Design review of a minibinder for a putative zinc ribbon domain-containing protein

A phenylalanine lodged between two cysteines was the landmark of the site on this target, a putative zinc ribbon domain-containing protein. The starting design was a helical minibinder of 70 residues. Every structure and binding effect described here came from computation, and none was measured.

Target sequence: MEIAHRCQSCGMPLGTGFYGSDEAEKDVSDYCRFCFQQGEFTNKDLTLEQMIQTSVDHMKKELHFSEEKAKELTQTTIPHLKRWKK

Starting binder sequence: SKEMRKLSKETMKLFMKLYNKKLAKAKKGSRKEMIEELQGGLAGMAIAAAKSPKLMKKLIKTLRRMIKNA

Predicted structure:
């Protein structure tokens, strides 16, 4: 089984120097440095709905996506990341 | 692909630079909100970046502009 090479919180492609860290400050394979530090999510109170809405807002503002396209892309992708799955 | 890995690494470096620059300017009370906004924005940018080198290059150009203006 092939493992997706993306942060399972935010979807950012993972690579050397960008991995998050566990409680012993060792790299973890599933999360990026912005999302996961010292064994915890840096935004642990953030909900899935807030994550999607903030992403849609940025895609519209900075990448000039329409709201419809931004919602389509984020709502079909983000909920399937490990952090957000039920 | 080798090109997508290179572009992804450049994107990650630029976002870290933007994050650190904004964090250095954030007042103590606004740090949590700024972090949450950047992480949500990261999700949108990461989704766009995964689709093609063209979108990655547009994101890189946008990030450089945001860093300059931050």
């Amino acid at each position: 089984m092939e493992i997706a090479h993306r942060c399972q919180s935010c979807g950012m492609p993972l690579g050397t120097g960008f991995y998050g860290s566990d409680e012993a400050e060792k790299d973890v394979s599933d999360y990026c440095r912005f999302c996961f530090q010292q064994g915890e999510f840096t935004n642990k109170d953030l909900t899935l709905e807030q994550m999607i809405q903030t992403s849609v807002d940025h895609m519209k503002k900075e990448l000039h996506f329409s709201e419809e396209k931004a919602k389509e892309l984020t709502q079909t992708t983000i909920p399937h990341l490990k952090r957000w799955k039920k | 692909s080798k090109e997508m890995r290179k572009l992804s690494k450049e994107t990650m470096k630029l976002f870290m630079k933007l994050y650190n620059k904004k964090l250095a300017k954030a007042k103590k009370g606004s740090r949590k909100e700024m972090i949450e906004e950047l992480q949500g924005g990261l999700a949108g940018m990461a989704i766009a970046a995964a689709k093609s080198p063209k979108l990655m290059k547009k994101l890189i150009k946008t990030l450089r502009r945001m860093i300059k203006n931050a």

That phenylalanine, target Phe34, lay in a loop and met binder Phe15, Met16 and Tyr19 from helix 1 and Gln39 and Leu42 from helix 2. Another stretch of target loop, from Cys10 to Phe18, also met both helices. On the helical side of the site, binder Glu37 rested against target His58, binder Met66 reached target Glu62, and binder Ile47 sat among target Leu73, Thr74, Thr77 and Ile78. Each candidate was made from the parent sequence, meaning the best design at that point.

1. The A48Q+K58N variant of the binder lost predicted affinity. In the parent sequence, Ala48 on helix 2 had grazed target Leu63, and Lys58 on helix 3 had grazed target Leu63 and His64. Neither new side chain could be placed reliably, so the contacts did not explain the loss. Both substitutions were dropped.

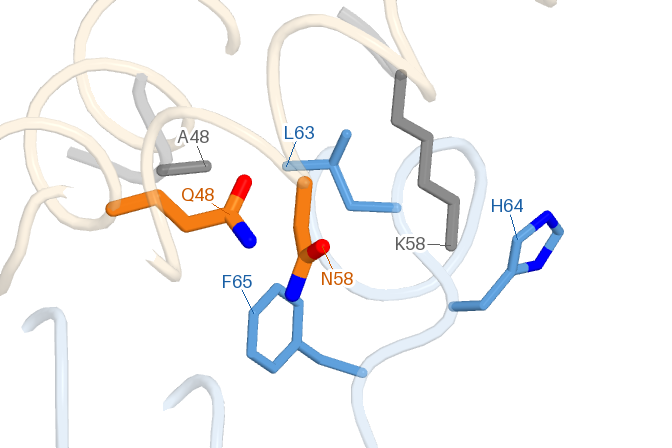
A48Q+K58N near target Leu63, His64 and Phe65, with old side chains in gray, new ones in orange and target residues in blue. In every panel, a dashed line is a polar contact in that particular model; the text counts only contacts that most of the models share.

2. In the M12V+Q39T variant, the binder's modelled hold on the target was weaker, and the parent sequence stood. On helix 1, Val12 kept target Pro13 and Phe18 but no longer reached target Met12 or Leu14. On helix 2, Gln39 had hydrogen-bonded to target Thr42 and the Phe34 backbone, whereas threonine merely leaned on target Phe34 and Cys35. Either shortening could have been responsible, and new contacts elsewhere did not compensate.

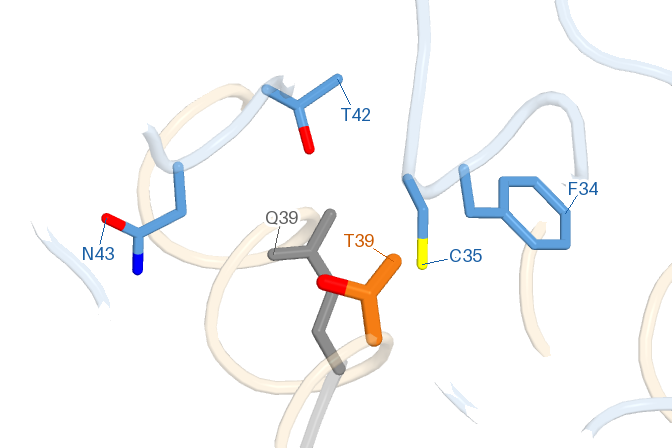
Q39T beside target Phe34, Cys35, Thr42 and Asn43.

3. For the A43K+M66I variant, the interface was predicted to bind far worse, and the candidate was set aside. Binder Ala43 on helix 2 had sat against target Cys10, and Met66 on helix 3 against target Glu62. The positions of both replacements were uncertain. A long, charged lysine may have been hard to fit where a methyl group had been, although its effect was not isolated.

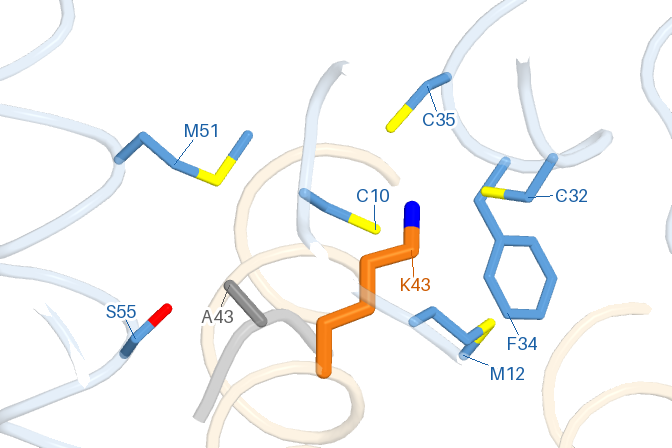
A43K among target Cys10, Cys32, Cys35, Met51 and Ser55.

4. The G44R+K51T variant lost computed affinity and was not kept. On binder helix 2, the Gly44 backbone had hydrogen-bonded to target Ser55, and Lys51 had brushed target Leu73. Neither replacement was modelled with confidence. Glycine lets a helix approach its partner closely, so arginine may have obstructed that approach.

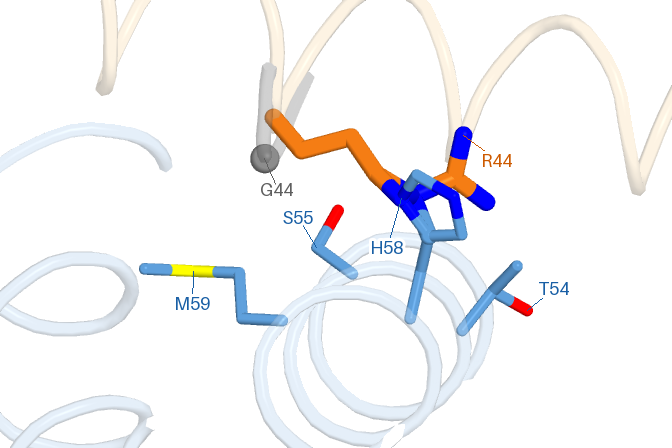
G44R near target Thr54, Ser55, His58 and Met59.

5. In the Q39R+A43L variant, the predicted hold was weaker, leaving the parent sequence in place. Binder Arg39 lay against target Leu46 and made neither of the glutamine's hydrogen bonds. Binder Leu43 kept target Cys10 and added Ser55 and Ile78, while binder Ser8 left target Pro13. The added packing may have failed to repay the lost bonds, or may itself have been crowding.

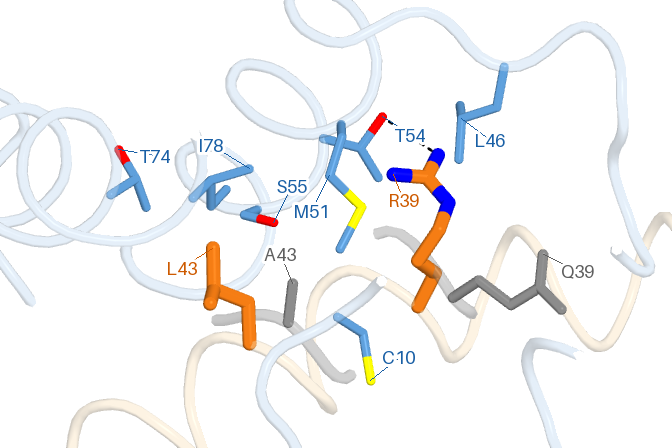
Q39R+A43L with target Cys10, Leu46, Ser55 and Ile78.

6. For the E37D+L59V variant, the interface was predicted to bind better, and this candidate became the parent sequence. On helix 2, Glu37 had only rested on target His58, but the shorter aspartate added hydrogen bonds to it, including one through the backbone. On helix 3, Val59 settled against target Leu63, which leucine had only skimmed. Binder Met45, Ala48 and Lys51 also gained target Glu62, Phe65 and Leu73, respectively, though binder Ser8 lost target Pro13. Together, the shorter side chains seemed to seat the binder closer to the target's helices.

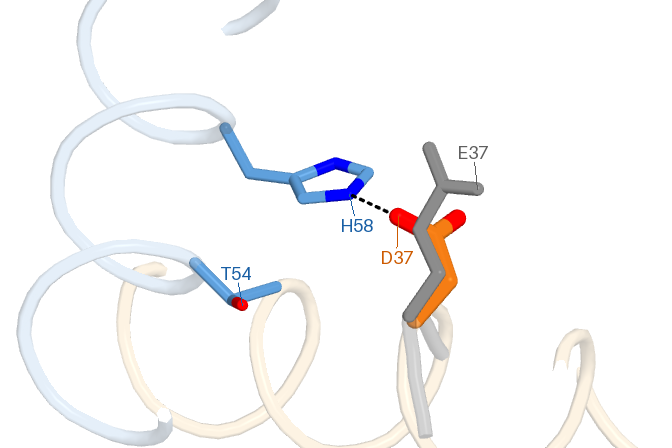
E37D beside target Thr54 and His58.

7. The A43L+T62H variant lost a great deal of predicted affinity and was discarded. Binder Leu43 reached beyond target Cys10 to Met51, Ser55 and Ile78. On helix 3, His62 kept the threonine's contacts with target Glu62 and Leu63 and added a hydrogen bond to the glutamate. However, binder Asp37, Met45 and Lys58 lost packing against target His58, Glu62 and Leu63. Every enlargement of binder Ala43 had now accompanied a loss, suggesting that bulk there wedged the surfaces apart.

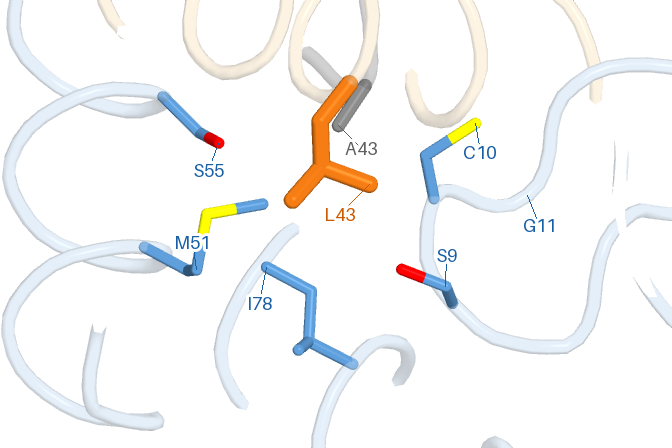
A43L among target Cys10, Met51, Ser55 and Ile78.

8. In the N20D+A46F variant, the computed hold was weaker, and neither substitution was retained. Position 20 on helix 1 made no lasting contact as either residue. On helix 2, Ala46 had lightly touched target Arg6, Gly11, Met12 and Pro13, and phenylalanine pressed on the last two. Meanwhile binder Met12, Phe15 and Met16 lost target Leu14, Met12 and Arg33, respectively, so the new ring may have displaced helix 1.

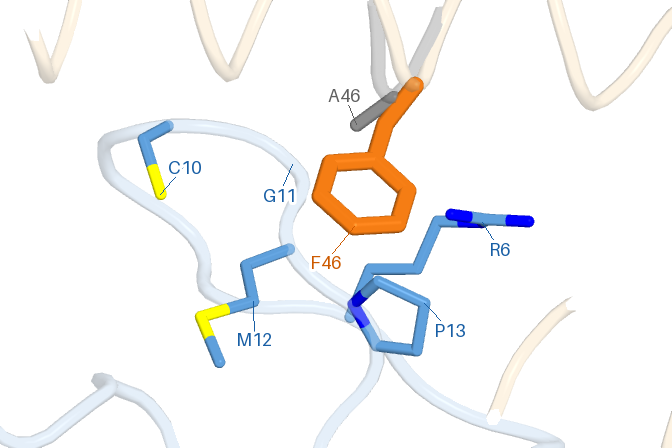
A46F beside target Arg6, Gly11, Met12 and Pro13.

9. For the M12V+Y19I variant, the interface was predicted to bind about as before, so the parent sequence stayed. Binder Val12 gave up target Leu14, while Ile19 kept the tyrosine's contact with target Phe34 and added Phe18. Target Phe34 lost binder Met16 but gained binder Ile35, Leu38 and Gln39. These exchanges apparently balanced, hinting that Q39T had been the costlier part of candidate 2.

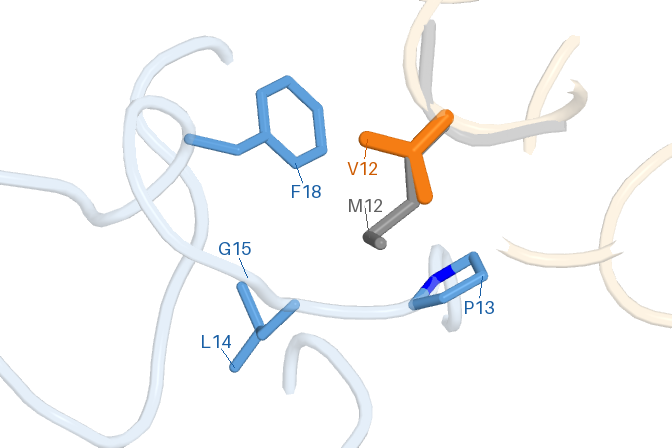
M12V against target Pro13, Leu14, Gly15 and Phe18.

10. The M45F+T62V variant gained predicted affinity and became the parent sequence. On helix 2, Met45 had met only target Glu62, whereas phenylalanine spanned target His58, Glu62 and Leu63. Binder Val62 kept the threonine's contacts with target Glu62 and Leu63, with a methyl in place of the hydroxyl, and binder Met66 left that glutamate. A broad ring and a less polar neighbour plausibly suited this face of the target helix, though their shares were not separated.

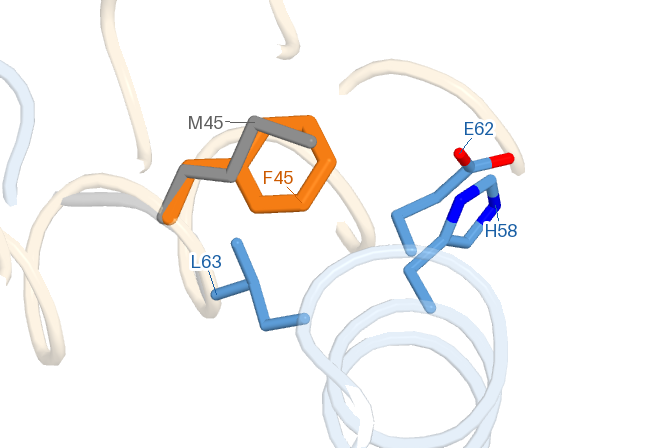
M45F against target His58, Glu62 and Leu63.

11. In the Q39D+L55M variant, the modelled hold was far weaker, and the candidate was dropped. Binder Gln39 had hydrogen-bonded to target Thr42, Asn43 and the Phe34 backbone. Aspartate made none of those bonds and put its charge beside the nonpolar target residues Phe34, Leu46 and Met51. On helix 3, Met55 met target Phe65 just as leucine had. Other contacts shifted too, but the likelier cause was the loss of the glutamine's reach and hydrogen-donating amide.

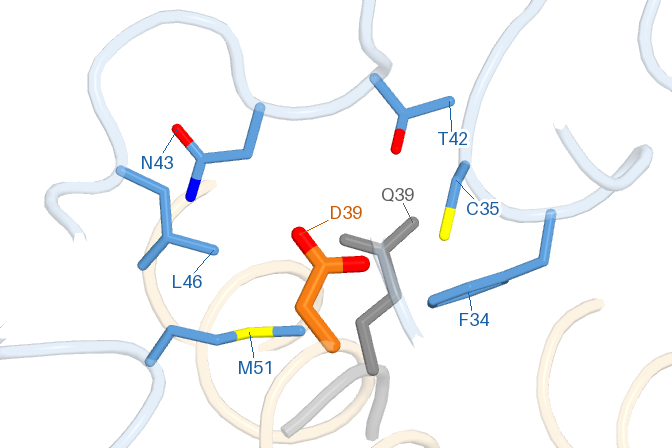
Q39D among target Phe34, Thr42, Asn43, Leu46 and Met51.

12. For the Y19L+F45H variant, the interface was computed to bind far worse, and the parent sequence stood. Binder Leu19 still touched target Phe34, though without an aromatic ring. Binder His45 kept target Glu62 and Leu63 but lost His58. The smaller, more polar ring probably covered this patch less well, and removing the tyrosine may have added to the cost.

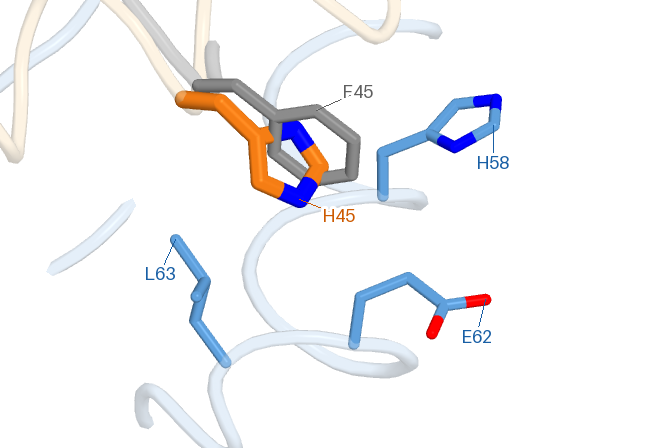
F45H beside target His58, Glu62 and Leu63.

13. The S8T+F45M variant lost predicted affinity and was set aside. On helix 1, Thr8 made fuller contact with target Pro13 than serine had, while binder Phe15 lost that proline. Binder Met45 retained only target Glu62, giving up His58 and Leu63. With binder Val62 still present, this strengthened the case for phenylalanine at position 45, although S8T prevented a clean comparison.

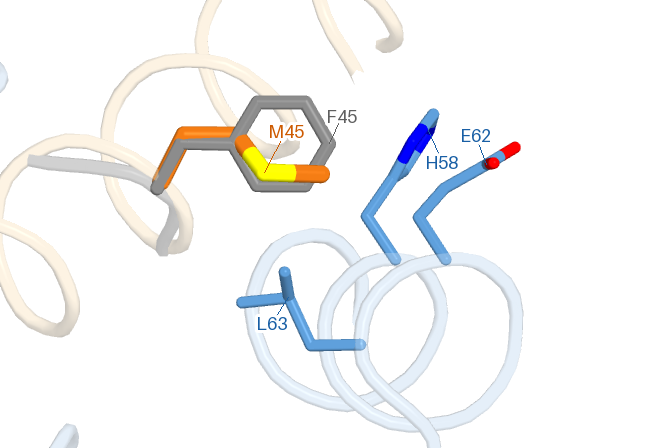
F45M near target His58, Glu62 and Leu63.

14. In the I35V+G44N variant, the expected hold was far weaker, and both helix 2 substitutions were discarded. Binder position 35 only grazed target Thr42 with either side chain. Binder Gly44 had lightly touched target Ser55 and Met59, whereas asparagine lay against target Met59 and hydrogen-bonded to His58. Binder Phe45 lost that histidine, and binder Phe15 moved from target Pro13 to Phe34. The new bond seemed to come at the expense of more valuable packing.

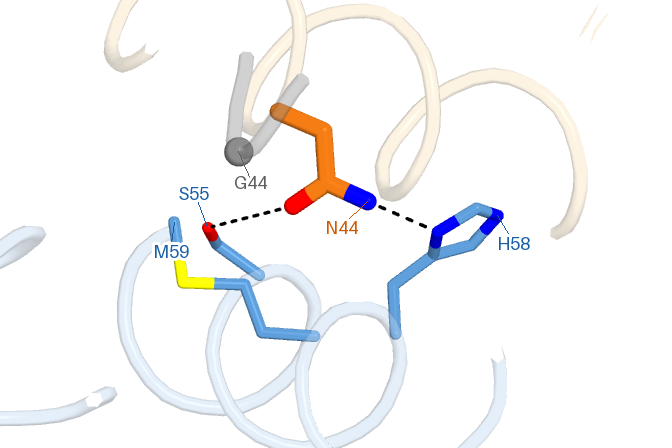
G44N among target Ser55, His58 and Met59.

15. For the D37E+G41N variant, the interface was predicted to bind far worse, so the parent sequence remained. Binder Glu37 lost the aspartate's hydrogen bond to target His58 and only brushed target Thr54. One turn along helix 2, Asn41 pressed on the histidine, which glycine had scarcely met. The longer acid may have been misaligned, or the asparagine may have blocked its approach.

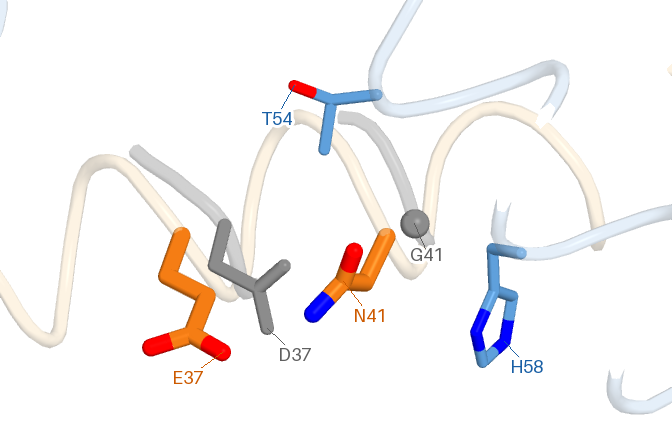
D37E+G41N beside target Thr54 and His58.

16. The F15S+V62I variant gained computed affinity and was adopted as the parent sequence. On helix 1, Ser15 kept target Met12 but gave up Pro13. On helix 3, Ile62 met target Glu62 and Leu63 as valine had, while binder Lys58 lost a hydrogen bond to that leucine's backbone and binder Val59 lost contact with it. The contacts did not explain the gain. Isoleucine may have filled its space better, or serine may have eased crowding at the target loop.

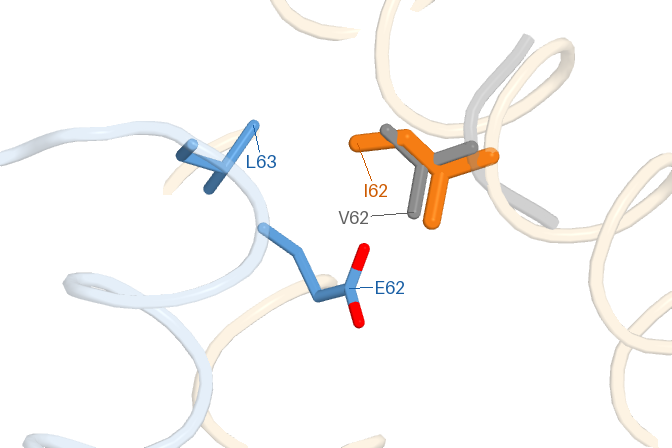
V62I against target Glu62 and Leu63.

17. In the E36K+L42I variant, the predicted hold was essentially unchanged, and the candidate was not adopted. On helix 2, Lys36 kept target Leu46 and added Gln50, and Ile42 met target Met12 as leucine had. Binder Lys32 gained a backbone hydrogen bond with target Asn43 as binder Gln39 lost its bond to the same residue. The exchange looked even, with no evident charge preference at position 36.

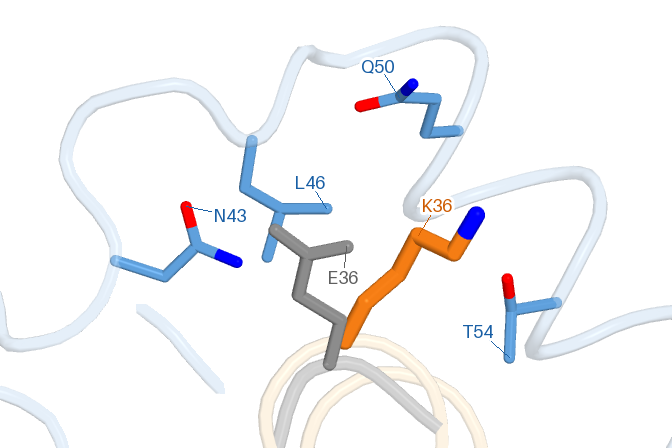
E36K near target Asn43, Leu46, Gln50 and Thr54.

18. For the N20D+A46F variant, now made from a parent sequence carrying Ser15, the modelled interface bound about the same, and the pair was not kept. Binder Asp20 formed a salt bridge with target Arg33, where asparagine had had no regular partner. Binder Phe46 replaced the alanine's glancing contacts with packing along target Cys10 to Pro13. Unlike in candidate 8, helix 1 lost no contacts, perhaps because serine left room for the ring.

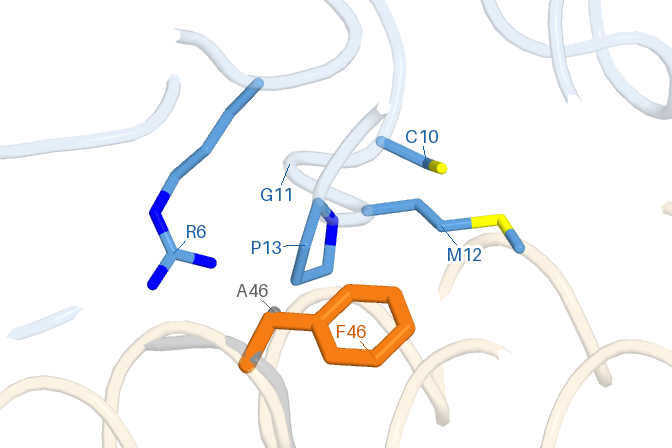
A46F alongside target Cys10, Gly11, Met12 and Pro13.

19. The S15F+A46F variant lost much predicted affinity and was dropped. Binder Phe46 covered target Gly11, Met12 and Pro13, a loop that alanine had only skimmed. The restored binder Phe15 lay against target Phe34, whereas serine had touched target Met12. Taken with candidates 8 and 18, this suggested that the two rings competed for space at that loop, although the absence of the salt bridge from binder Asp20 may also have mattered.

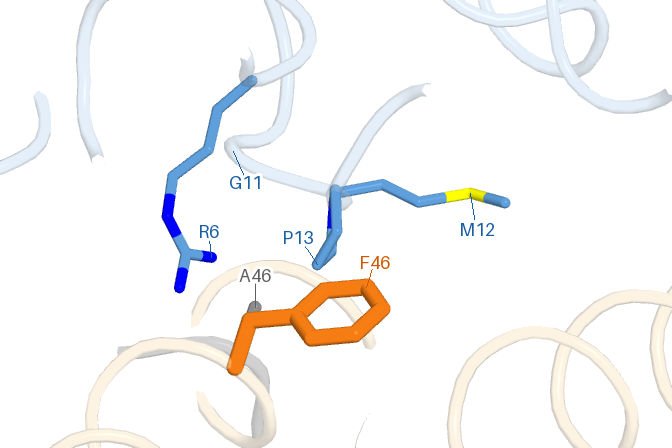
A46F near target Arg6, Gly11, Met12 and Pro13.

Candidate 16 was the best design overall, differing from the start by F15S+E37D+M45F+L59V+T62I. It was predicted to bind far better than the starting design, and its interface was modelled with confidence.

Final binder sequence: SKEMRKLSKETMKLSMKLYNKKLAKAKKGSRKEMIEDLQGGLAGFAIAAAKSPKLMKKVIKILRRMIKNA

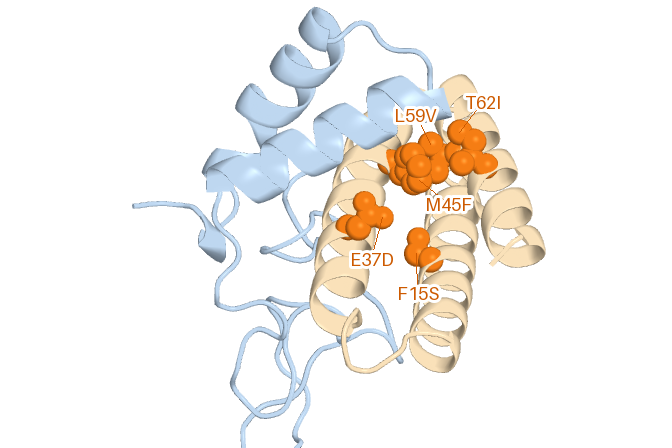
The whole final complex, with the target in pale blue, the binder in pale orange and the side chains that differ from the start as orange spheres.

Because substitutions came in pairs, the preferences at single positions remained inferences. The predictions favored an interface centred on binder helix 2, with a short acid, Asp37, hydrogen-bonding to target His58 and a nonpolar ring, Phe45, lying across target His58 and Glu62. They favored glutamine at binder position 39, where it bonded to target Thr42, Asn43 and the Phe34 backbone. Candidates with threonine, arginine or aspartate there all fared worse.

Around that core, the favored designs placed a branched, nonpolar side chain at binder position 62, against target Glu62 and Leu63. Binder Met12, Met16 and Tyr19 covered the target's loop residues Pro13, Phe18 and Phe34. Binder Ile47 occupied the patch between target Leu73 and Ile78, though it was never varied.

The predictions also favored keeping binder Gly41, Ala43 and Gly44 small, and avoiding large rings at positions 15 and 46 together. Every candidate that enlarged one of those three small residues was predicted to bind worse, even when the new side chain made additional contacts.